Substitutions in a nanobody against a Burkholderiales integrase

The target was an integrase from Burkholderiales, possibly a single domain of it: MPPHQPARTYNSAFNTGFREWLRKVTSTTDDATKLACEQLRLEQVKKLIGDLLGAHVSDMSARDLRVYLRIVLASQIDSIREVRFECFDLMCRKISEPVAVRQLQTLDTLIA

The starting binder was a nanobody (VHH) of 121 residues: EVQLVESGGGLVQPGGSLRLSCAASGSISSHGLMAWYRQAPGKGRELVAGILLPGRTFYADSVKGRFTISRDNAKNTLYLQMNSLRPEDTAVYYCAFISRENVLNDDRPYWGQGTLVTVSS

Backbone model:
């Protein structure tokens, strides 16, 4: 049984403090905070893809280069979601399928 | 609208050096790729080197260690320092720019007119 407190055995101190914290965060969350969170995820995706594929840019076709650029120049997470499959295929071809499968899991977490 | 004008090409002996320049005019966006491509006779254009805006630089394997791409933001000018030139570097060299907006809209890159580099004894 995971010792993960929120499900059924939340002690009253945790639930009281967590509920108060959540209420404050929820009541003060604004557009600037939401934008900052998206930008942090974007930076992480760009770093991931840049580190994996950057060395291969010089031997990409025009089509493959556009996929790469859509990711590393993206201003929104939605833009990356639109090319998820193409990104995976590119990782398979330029690096390897085992690496691509592993890294797709990380990518999916960031763009969720 | 962006205009790109290359200069610095010419005839050089093997082992020699040339410096290519690309002056960009008009609105260069804060995000995009500035790059040098080349096209040898009978071949397609290939990426030689590029700079992301903002970001990292890239080089074709055949030129790594011999060519250096750089940019002067104040002059809006892209450079390619070409050292240890070989006959296989003979090509027309093109400056290119593609903005983030061009990528999203599937627009063509902006291209310069090209500058000829001939490496021959």
């Amino acid at each position: 049984m995971p010792p993960h407190q929120p499900a059924r055995t939340y002690n009253s101190a945790f639930n009281t403090g967590f509920r108060e914290w959540l209420r404050k965060v929820t009541s003060t969350t604004d557009d600037a905070t939401k934008l900052a969170c998206e930008q942090l995820r974007l930076e992480q995706v760009k770093k991931l893809i840049g580190d994996l594929l950057g060395a291969h840019v010089s031997d990409m076709s025009a089509r493959d280069l556009r996929v790469y650029l859509r990711i590393v120049l993206a201003s929104q997470i939605d833009s990356i979601r639109e090319v998820r499959f193409e990104c995976f295929d590119l990782m398979c071809r330029k690096i390897s399928e085992p690496v691509a499968v592993r890294q797709l899991q990380t990518l999916d977490t960031l763009i969720a | 609208e962006v205009q790109l004008v290359e200069s610095g090409g010419g005839l050089v002996q093997p082992g020699g050096s040339l410096r290519l320049s690309c002056a960009a005019s008009g609105s260069i966006s804060s995000h995009g790729l500035m790059a040098w491509y080349r096209q040898a006779p009978g071949k397609g254009r290939e990426l030689v080197a590029g700079i992301l805006l903002p970001g990292r630089t890239f080089y074709a394997d055949s030129v790594k260690g011999r060519f250096t791409i750089s940019r002067d933001n104040a002059k809006n000018t892209l450079y390619l320092q070409m050292n240890s030139l070989r006959p296989e570097d003979t090509a027309v060299y093109y400056c290119a720019f593609i903005s983030r907006e061009n990528v999203l809209n599937d627009d063509r890159p902006y291209w310069g007119q090209g500058t000829l580099v001939t490496v021959s004894s």

Residues are numbered sequentially along each chain, not by an antibody scheme. All structures and effects on binding came from computer modelling, and none was measured.

The site was mostly helical, with a hydrophobic patch formed by target Leu69, Val72 and Leu73. In the starting model, binder Leu33 in CDR1, Leu52 in CDR2 and Val103 in CDR3 covered this patch. On one side, binder Arg56, Phe58 and Tyr59 in CDR2, along with framework Leu47, met the target stretch from Gly50 to Ser58. Elsewhere, CDR3 reached target Leu73 through Arg100, and target Arg66 through Asp106 and Asp107.

1. The first candidate changed binder arginine 56 to asparagine, in CDR2, and was predicted to bind far worse than the starting design. The arginine had lain against target Gly50, hydrogen bonded to its backbone and formed a salt bridge with target Asp51. The variant could not be placed reliably on the target. Asparagine is neutral and much shorter, so it probably lacked both the charge and the reach for these interactions.

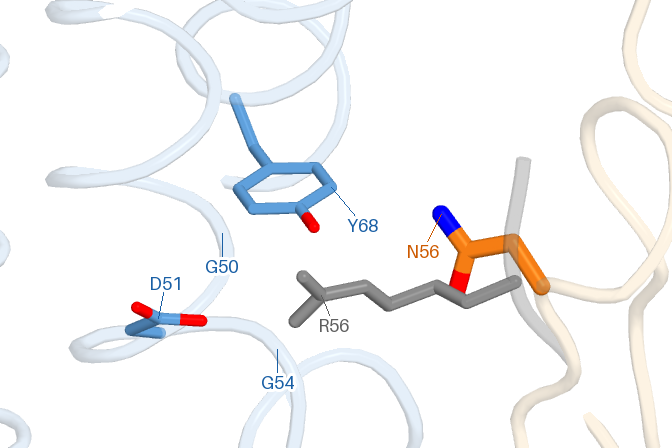
Arginine 56 (gray) to asparagine (orange), overlaid on the earlier pose, with target Gly50, Asp51, Gly54 and Tyr68 in blue. In every panel, a dashed line is a polar contact in that particular model; some don't hold up in repeat predictions, and the text doesn't count them.

2. Changing leucine 33 to serine in CDR1 made predicted affinity much lower. The leucine had rested on target Leu69, and with serine the model found no convincing binding arrangement. A small polar side chain would presumably leave that hydrophobic surface poorly covered.

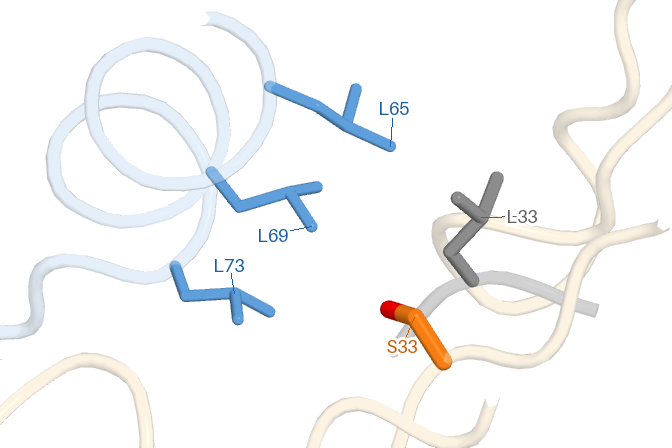
Leucine 33 to serine, beside target Leu65, Leu69 and Leu73.

3. This candidate combined arginine 56 to phenylalanine, phenylalanine 58 to isoleucine and aspartate 107 to serine, and the predicted effect was strongly negative. Beforehand, binder Arg56 had engaged target Gly50 and Asp51, Phe58 had packed against target Gly54, Val57 and Tyr68, and the backbone of Asp107 had hydrogen bonded to target Arg66. No dependable pose emerged, and the loss could not be assigned to any one substitution.

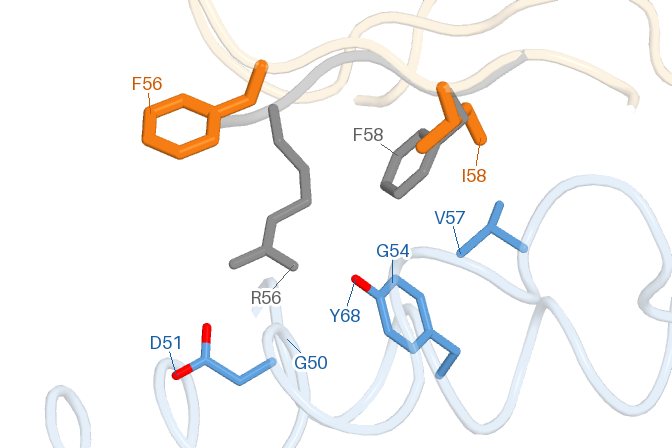
Arginine 56 to phenylalanine and phenylalanine 58 to isoleucine, overlaid on the earlier pose near target Gly50, Asp51, Gly54, Val57 and Tyr68.

4. Valine 103 to isoleucine, in CDR3, was expected to reduce affinity. The valine had sat against target Leu69 and Arg70, while the variant's placement was too uncertain to read contacts from. Isoleucine is similar in chemistry and only one carbon larger, which suggested that there was little spare room here.

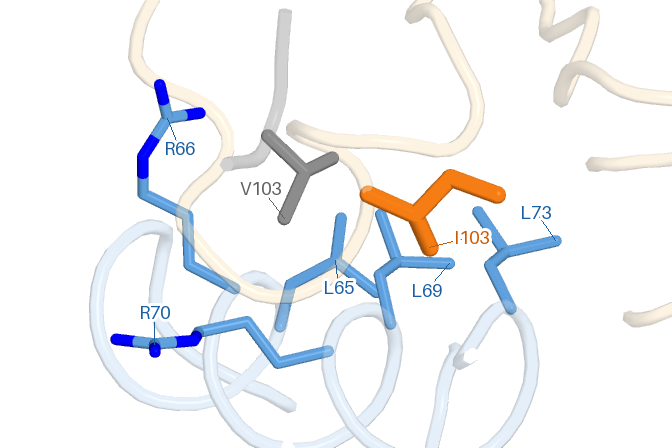
Valine 103 to isoleucine, superimposed on the earlier pose among target Arg66, Leu69, Arg70 and Leu73.

5. With leucine 33 changed to proline, the nanobody was predicted to bind far worse. No credible complex showed what became of the contact with target Leu69. Proline projects less far than leucine and restricts the backbone, so it may have both withdrawn that packing and distorted the end of CDR1.

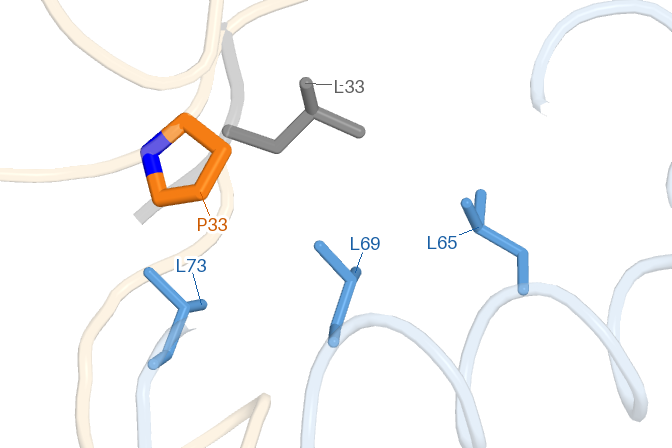
Leucine 33 to proline, with target Leu65, Leu69 and Leu73.

6. Arginine 100 to isoleucine, in CDR3, had a large negative predicted effect. The arginine had both leaned on target Leu73 and hydrogen bonded to its backbone, where the helix gives way to a loop. The variant had no well-defined pose. Helix ends often expose carbonyl oxygens, which suit arginine, and the inability of an isoleucine side chain to donate a hydrogen bond was a plausible cause.

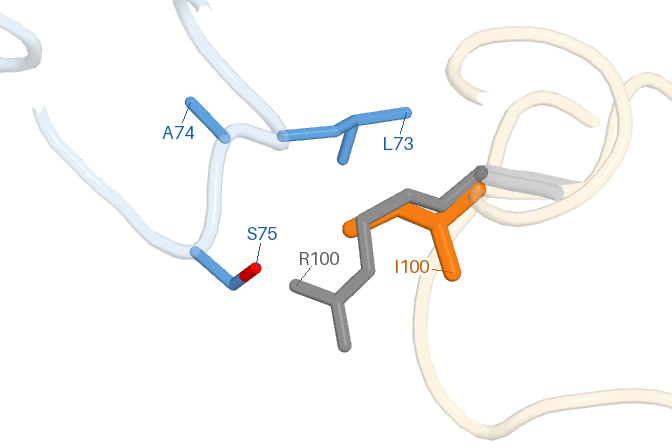
Arginine 100 to isoleucine, near target Leu73, Ala74 and Ser75.

7. Changing leucine 104 to phenylalanine in CDR3 made predicted affinity higher. The leucine had only grazed target Arg70, whereas the ring packed against target Arg70, Leu73, Ala74 and Ser79. Nearby, binder Ile98 came onto target Leu69 and the backbone of binder Asn102 gained a hydrogen bond to target Arg66, although binder Arg100 stopped packing against Leu73. The larger side chain appeared to fill a space that leucine had left open. This candidate replaced the starting design as the best design so far.

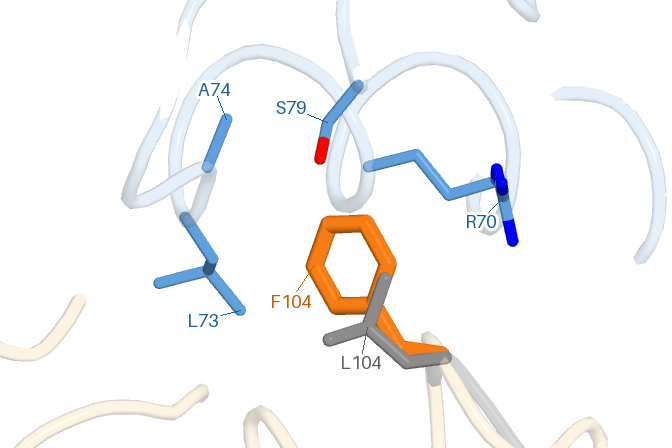
Leucine 104 to phenylalanine, with target Arg70, Leu73, Ala74 and Ser79.

8. On that background, leucine 33 to phenylalanine was expected to enhance affinity greatly. Like the leucine, the ring lay on target Leu69. Binder Arg100 regained its packing on target Leu73, but binder Ile98 left Leu69, and binder Arg56 lost its packing on target Gly50 and its salt bridge to Asp51. These contacts did not explain so large a gain, though a broader hydrophobic face may have covered Leu69 more fully. The best design so far now carried Phe33 and Phe104.

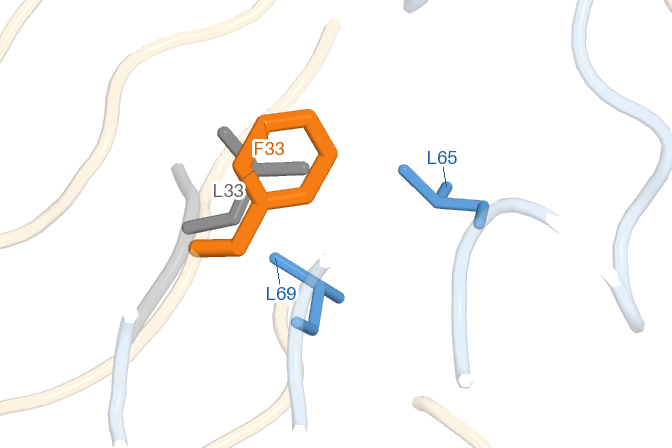
Leucine 33 to phenylalanine, beside target Leu65 and Leu69.

9. The candidate with arginine 56 changed to glycine was predicted to bind far worse. In the best design so far, the arginine hydrogen bonded to the backbone of target Gly50 and rested on Gly54. With glycine, no trustworthy pose was found. The side chain therefore seemed to matter even without its salt bridge, although glycine may also have loosened CDR2.

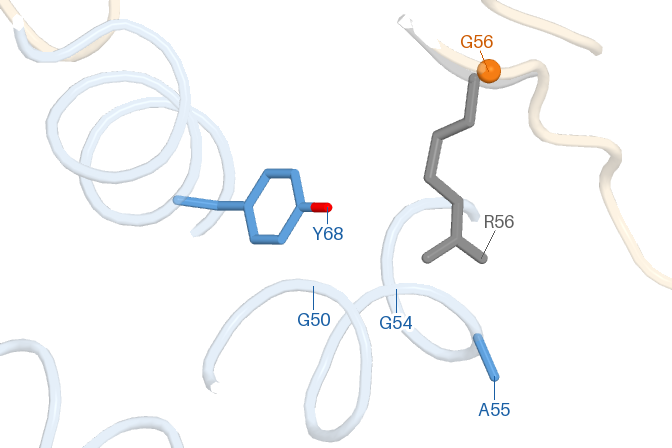
Arginine 56 to glycine, overlaid on the earlier pose with target Gly50, Gly54, Ala55 and Tyr68.

10. Asparagine 102 to glutamate, in CDR3, left predicted affinity about the same. Both residues hydrogen bonded to target Arg66 through their backbone, and the new negative charge formed no salt bridge. A main-chain contact was probably indifferent to this exchange of polar side chains. The substitution was not kept.

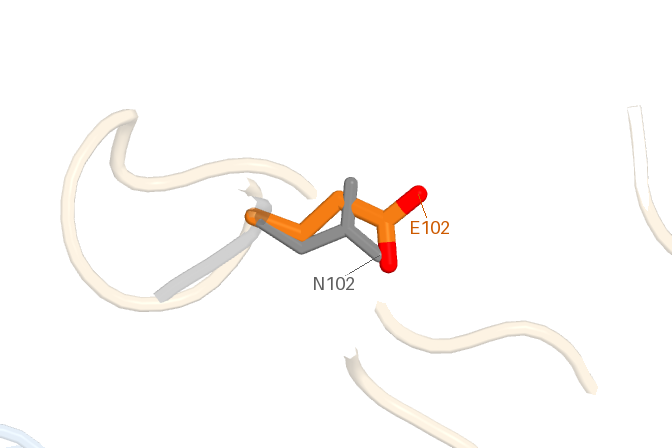
Asparagine 102 to glutamate, with no target residue close enough to be drawn.

11. For arginine 56 to phenylalanine, now made alone, the predicted effect was strongly negative. The arginine's contacts had been with target Gly50 and Gly54, and the variant could not be positioned with any certainty. Bulk was apparently insufficient here, since a phenyl ring has neither a positive charge nor a donor for the Gly50 backbone.

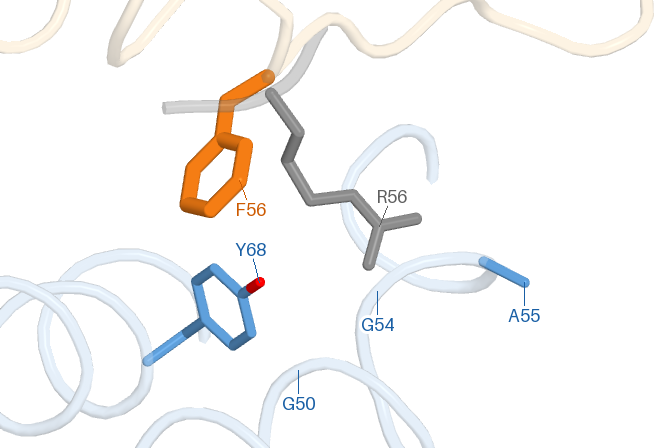
Arginine 56 to phenylalanine, set on the earlier pose beside target Gly50, Gly54, Ala55 and Tyr68.

12. Phenylalanine 58 to tyrosine in CDR2 came together with asparagine 102 to glutamine and arginine 108 to proline in CDR3, and the candidate was predicted to bind better. Tyr58 kept the ring's packing on target Gly54, Val57 and Tyr68 and added a hydrogen bond to Tyr68. Gln102 only brushed target Arg66, losing the earlier backbone bond, and Pro108 lightly touched Arg66 where the arginine had made no lasting contact. Binder Arg56 recovered its packing on target Gly50 and its salt bridge to Asp51, while binder Val103 lost a backbone hydrogen bond to Arg66. The tyrosine hydroxyl was a plausible contributor, but no candidate isolated it. All three substitutions passed into the best design so far.

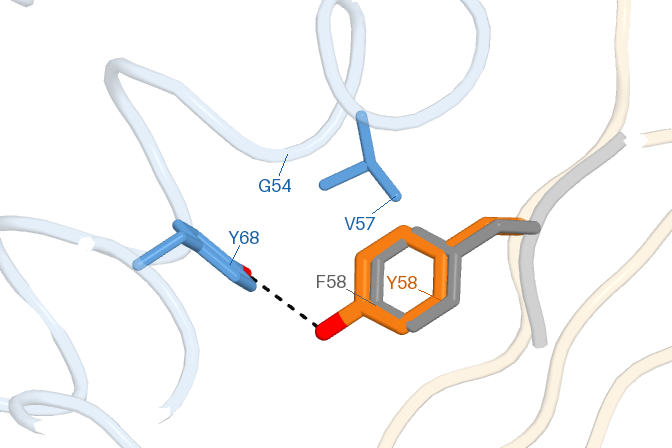
Phenylalanine 58 to tyrosine, with target Gly54, Val57 and Tyr68.

13. Together, phenylalanine 33 to aspartate, arginine 56 to tyrosine and valine 103 to leucine made predicted affinity much lower. The original residues had contacted target Leu69, Gly50, Asp51 and Arg70 between them, and the variant gave no reliable complex. A charge beside Leu69, the missing salt bridge to Asp51 or crowding at binder position 103 could each have contributed, but their effects could not be separated.

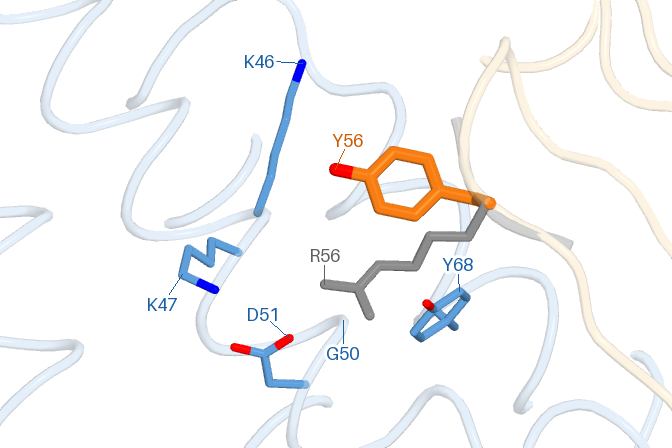
Arginine 56 to tyrosine, overlaid on the earlier pose near target Lys46, Lys47, Gly50, Asp51 and Tyr68.

14. Valine 103 to isoleucine, repeated on the newer background, was again predicted to bind worse. This time the pose was interpretable, and isoleucine lay against target Leu69 and Arg70 just as valine had. The contacts thus offered no explanation, though the same result on two backgrounds was consistent with a snug space sized for valine.

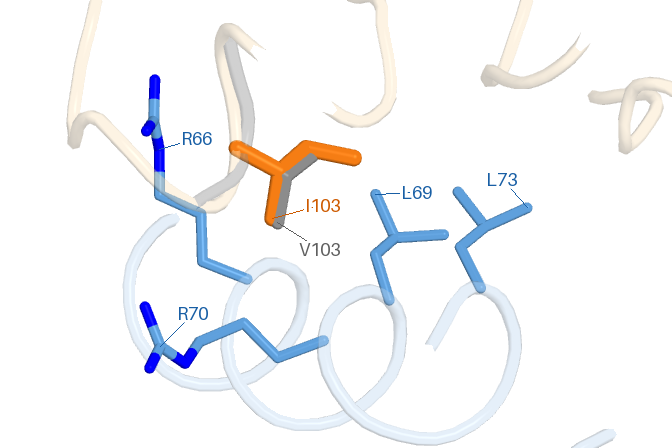
Valine 103 to isoleucine, among target Arg66, Leu69, Arg70 and Leu73.

15. Aspartate 106 to serine, in CDR3, had an essentially neutral predicted effect. The aspartate had formed a salt bridge with target Arg66 in the starting design, but by now it only skimmed Arg66 and Arg70. Serine stayed in marginal contact with Arg66, and binder Val103 regained its backbone hydrogen bond to that residue. The charge seemed to contribute little at this stage, and the best design so far kept its aspartate.

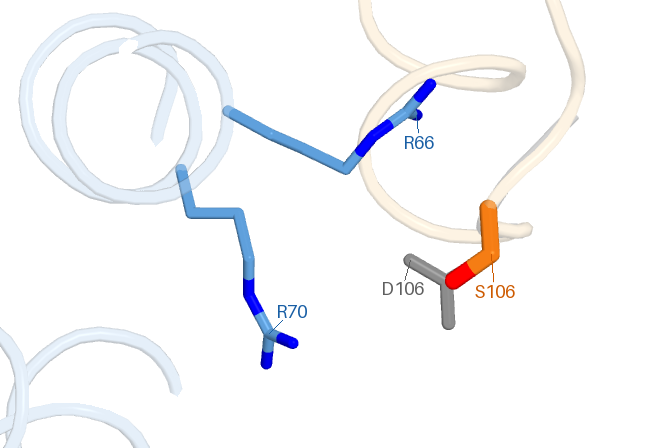
Aspartate 106 to serine, near target Arg66 and Arg70.

16. Changing arginine 100 to tyrosine was expected to reduce affinity sharply. The arginine had packed against target Leu73 and bonded to its backbone, and the model could not settle on a pose for the variant. Tyrosine can donate a hydrogen bond, yet it fared poorly, as isoleucine had. This suggested a need for arginine's flexible reach or its positive charge at the helix end.

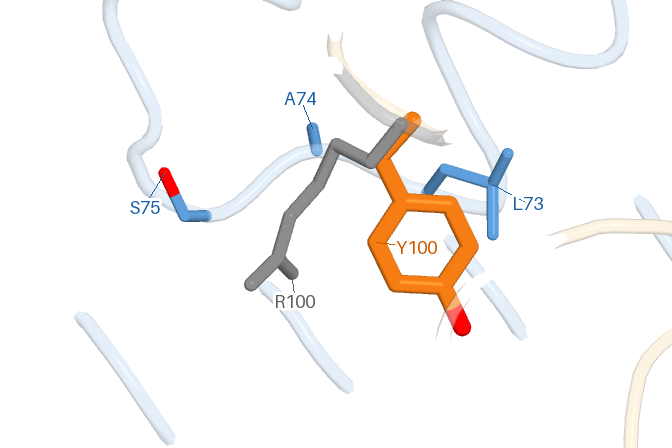
Arginine 100 to tyrosine, superimposed on the earlier pose with target Leu73, Ala74 and Ser75.

17. With glutamine 102 changed to tyrosine, predicted affinity was much lower. Where glutamine had scarcely reached target Arg66, tyrosine packed against it and made a backbone hydrogen bond to it, and binder Val103 gained such a bond too. However, binder Asp107 lost its backbone bond to Arg66, and binder Arg100 lost its packing on target Leu73. Accommodating the ring may have shifted CDR3, gaining local contacts at the expense of more useful ones.

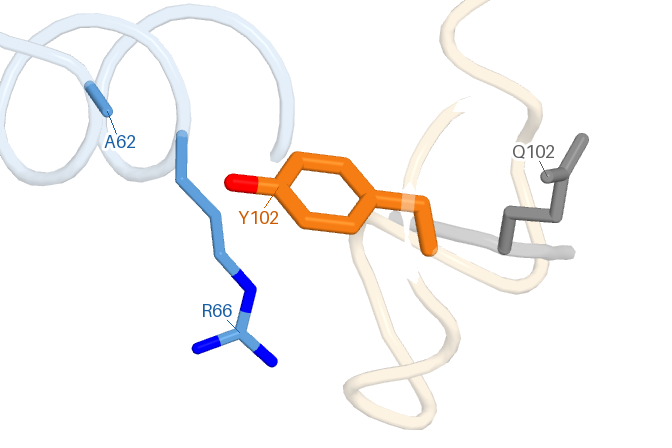
Glutamine 102 to tyrosine, beside target Ala62 and Arg66.

The best design overall was candidate 12: EVQLVESGGGLVQPGGSLRLSCAASGSISSHGFMAWYRQAPGKGRELVAGILLPGRTYYADSVKGRFTISRDNAKNTLYLQMNSLRPEDTAVYYCAFISREQVFNDDPPYWGQGTLVTVSS

It carried leucine 33 to phenylalanine, phenylalanine 58 to tyrosine, asparagine 102 to glutamine, leucine 104 to phenylalanine and arginine 108 to proline. It was predicted to bind far better than the starting design, and its interface was modelled with confidence.

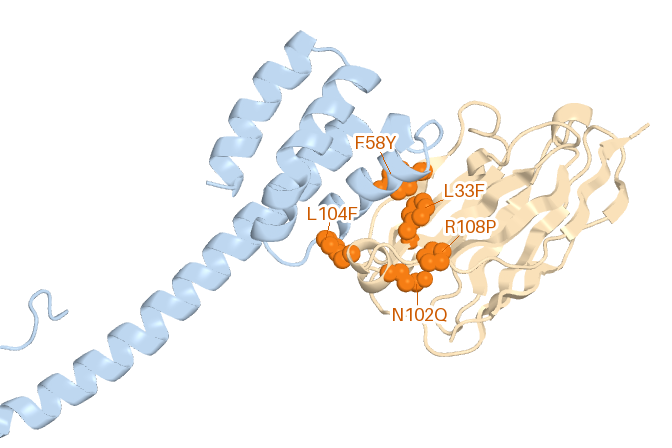
The whole final complex, with the target in pale blue, the binder in pale orange and the side chains that differ from the start as orange spheres.

Against this target, the predictions favored aromatic rings on and beside the hydrophobic patch: binder Phe33 on target Leu69, and binder Phe104 against target Arg70, Ala74 and Ser79. At binder position 103, which met target Leu69 and Arg70, they preferred the compact valine to isoleucine. Binder Tyr58 offered both packing and a hydrogen bond to target Tyr68, although it was favored only as part of a combination. Binder Leu47 on target Ser58, Leu52 on target Val72 and Leu73, and the Asp107 backbone at target Arg66 completed the interface, but none was varied alone.

The predictions also favored arginine at binder positions 56 and 100, the first reaching the backbone of target Gly50 and the charge of Asp51, the second the backbone of Leu73. Every candidate that replaced either was predicted to bind far worse. The other substitutions to avoid were serine or proline at binder position 33 and tyrosine at 102. Glutamate at 102 and serine at 106 made little predicted difference, so those positions appeared to have room for modest polar changes.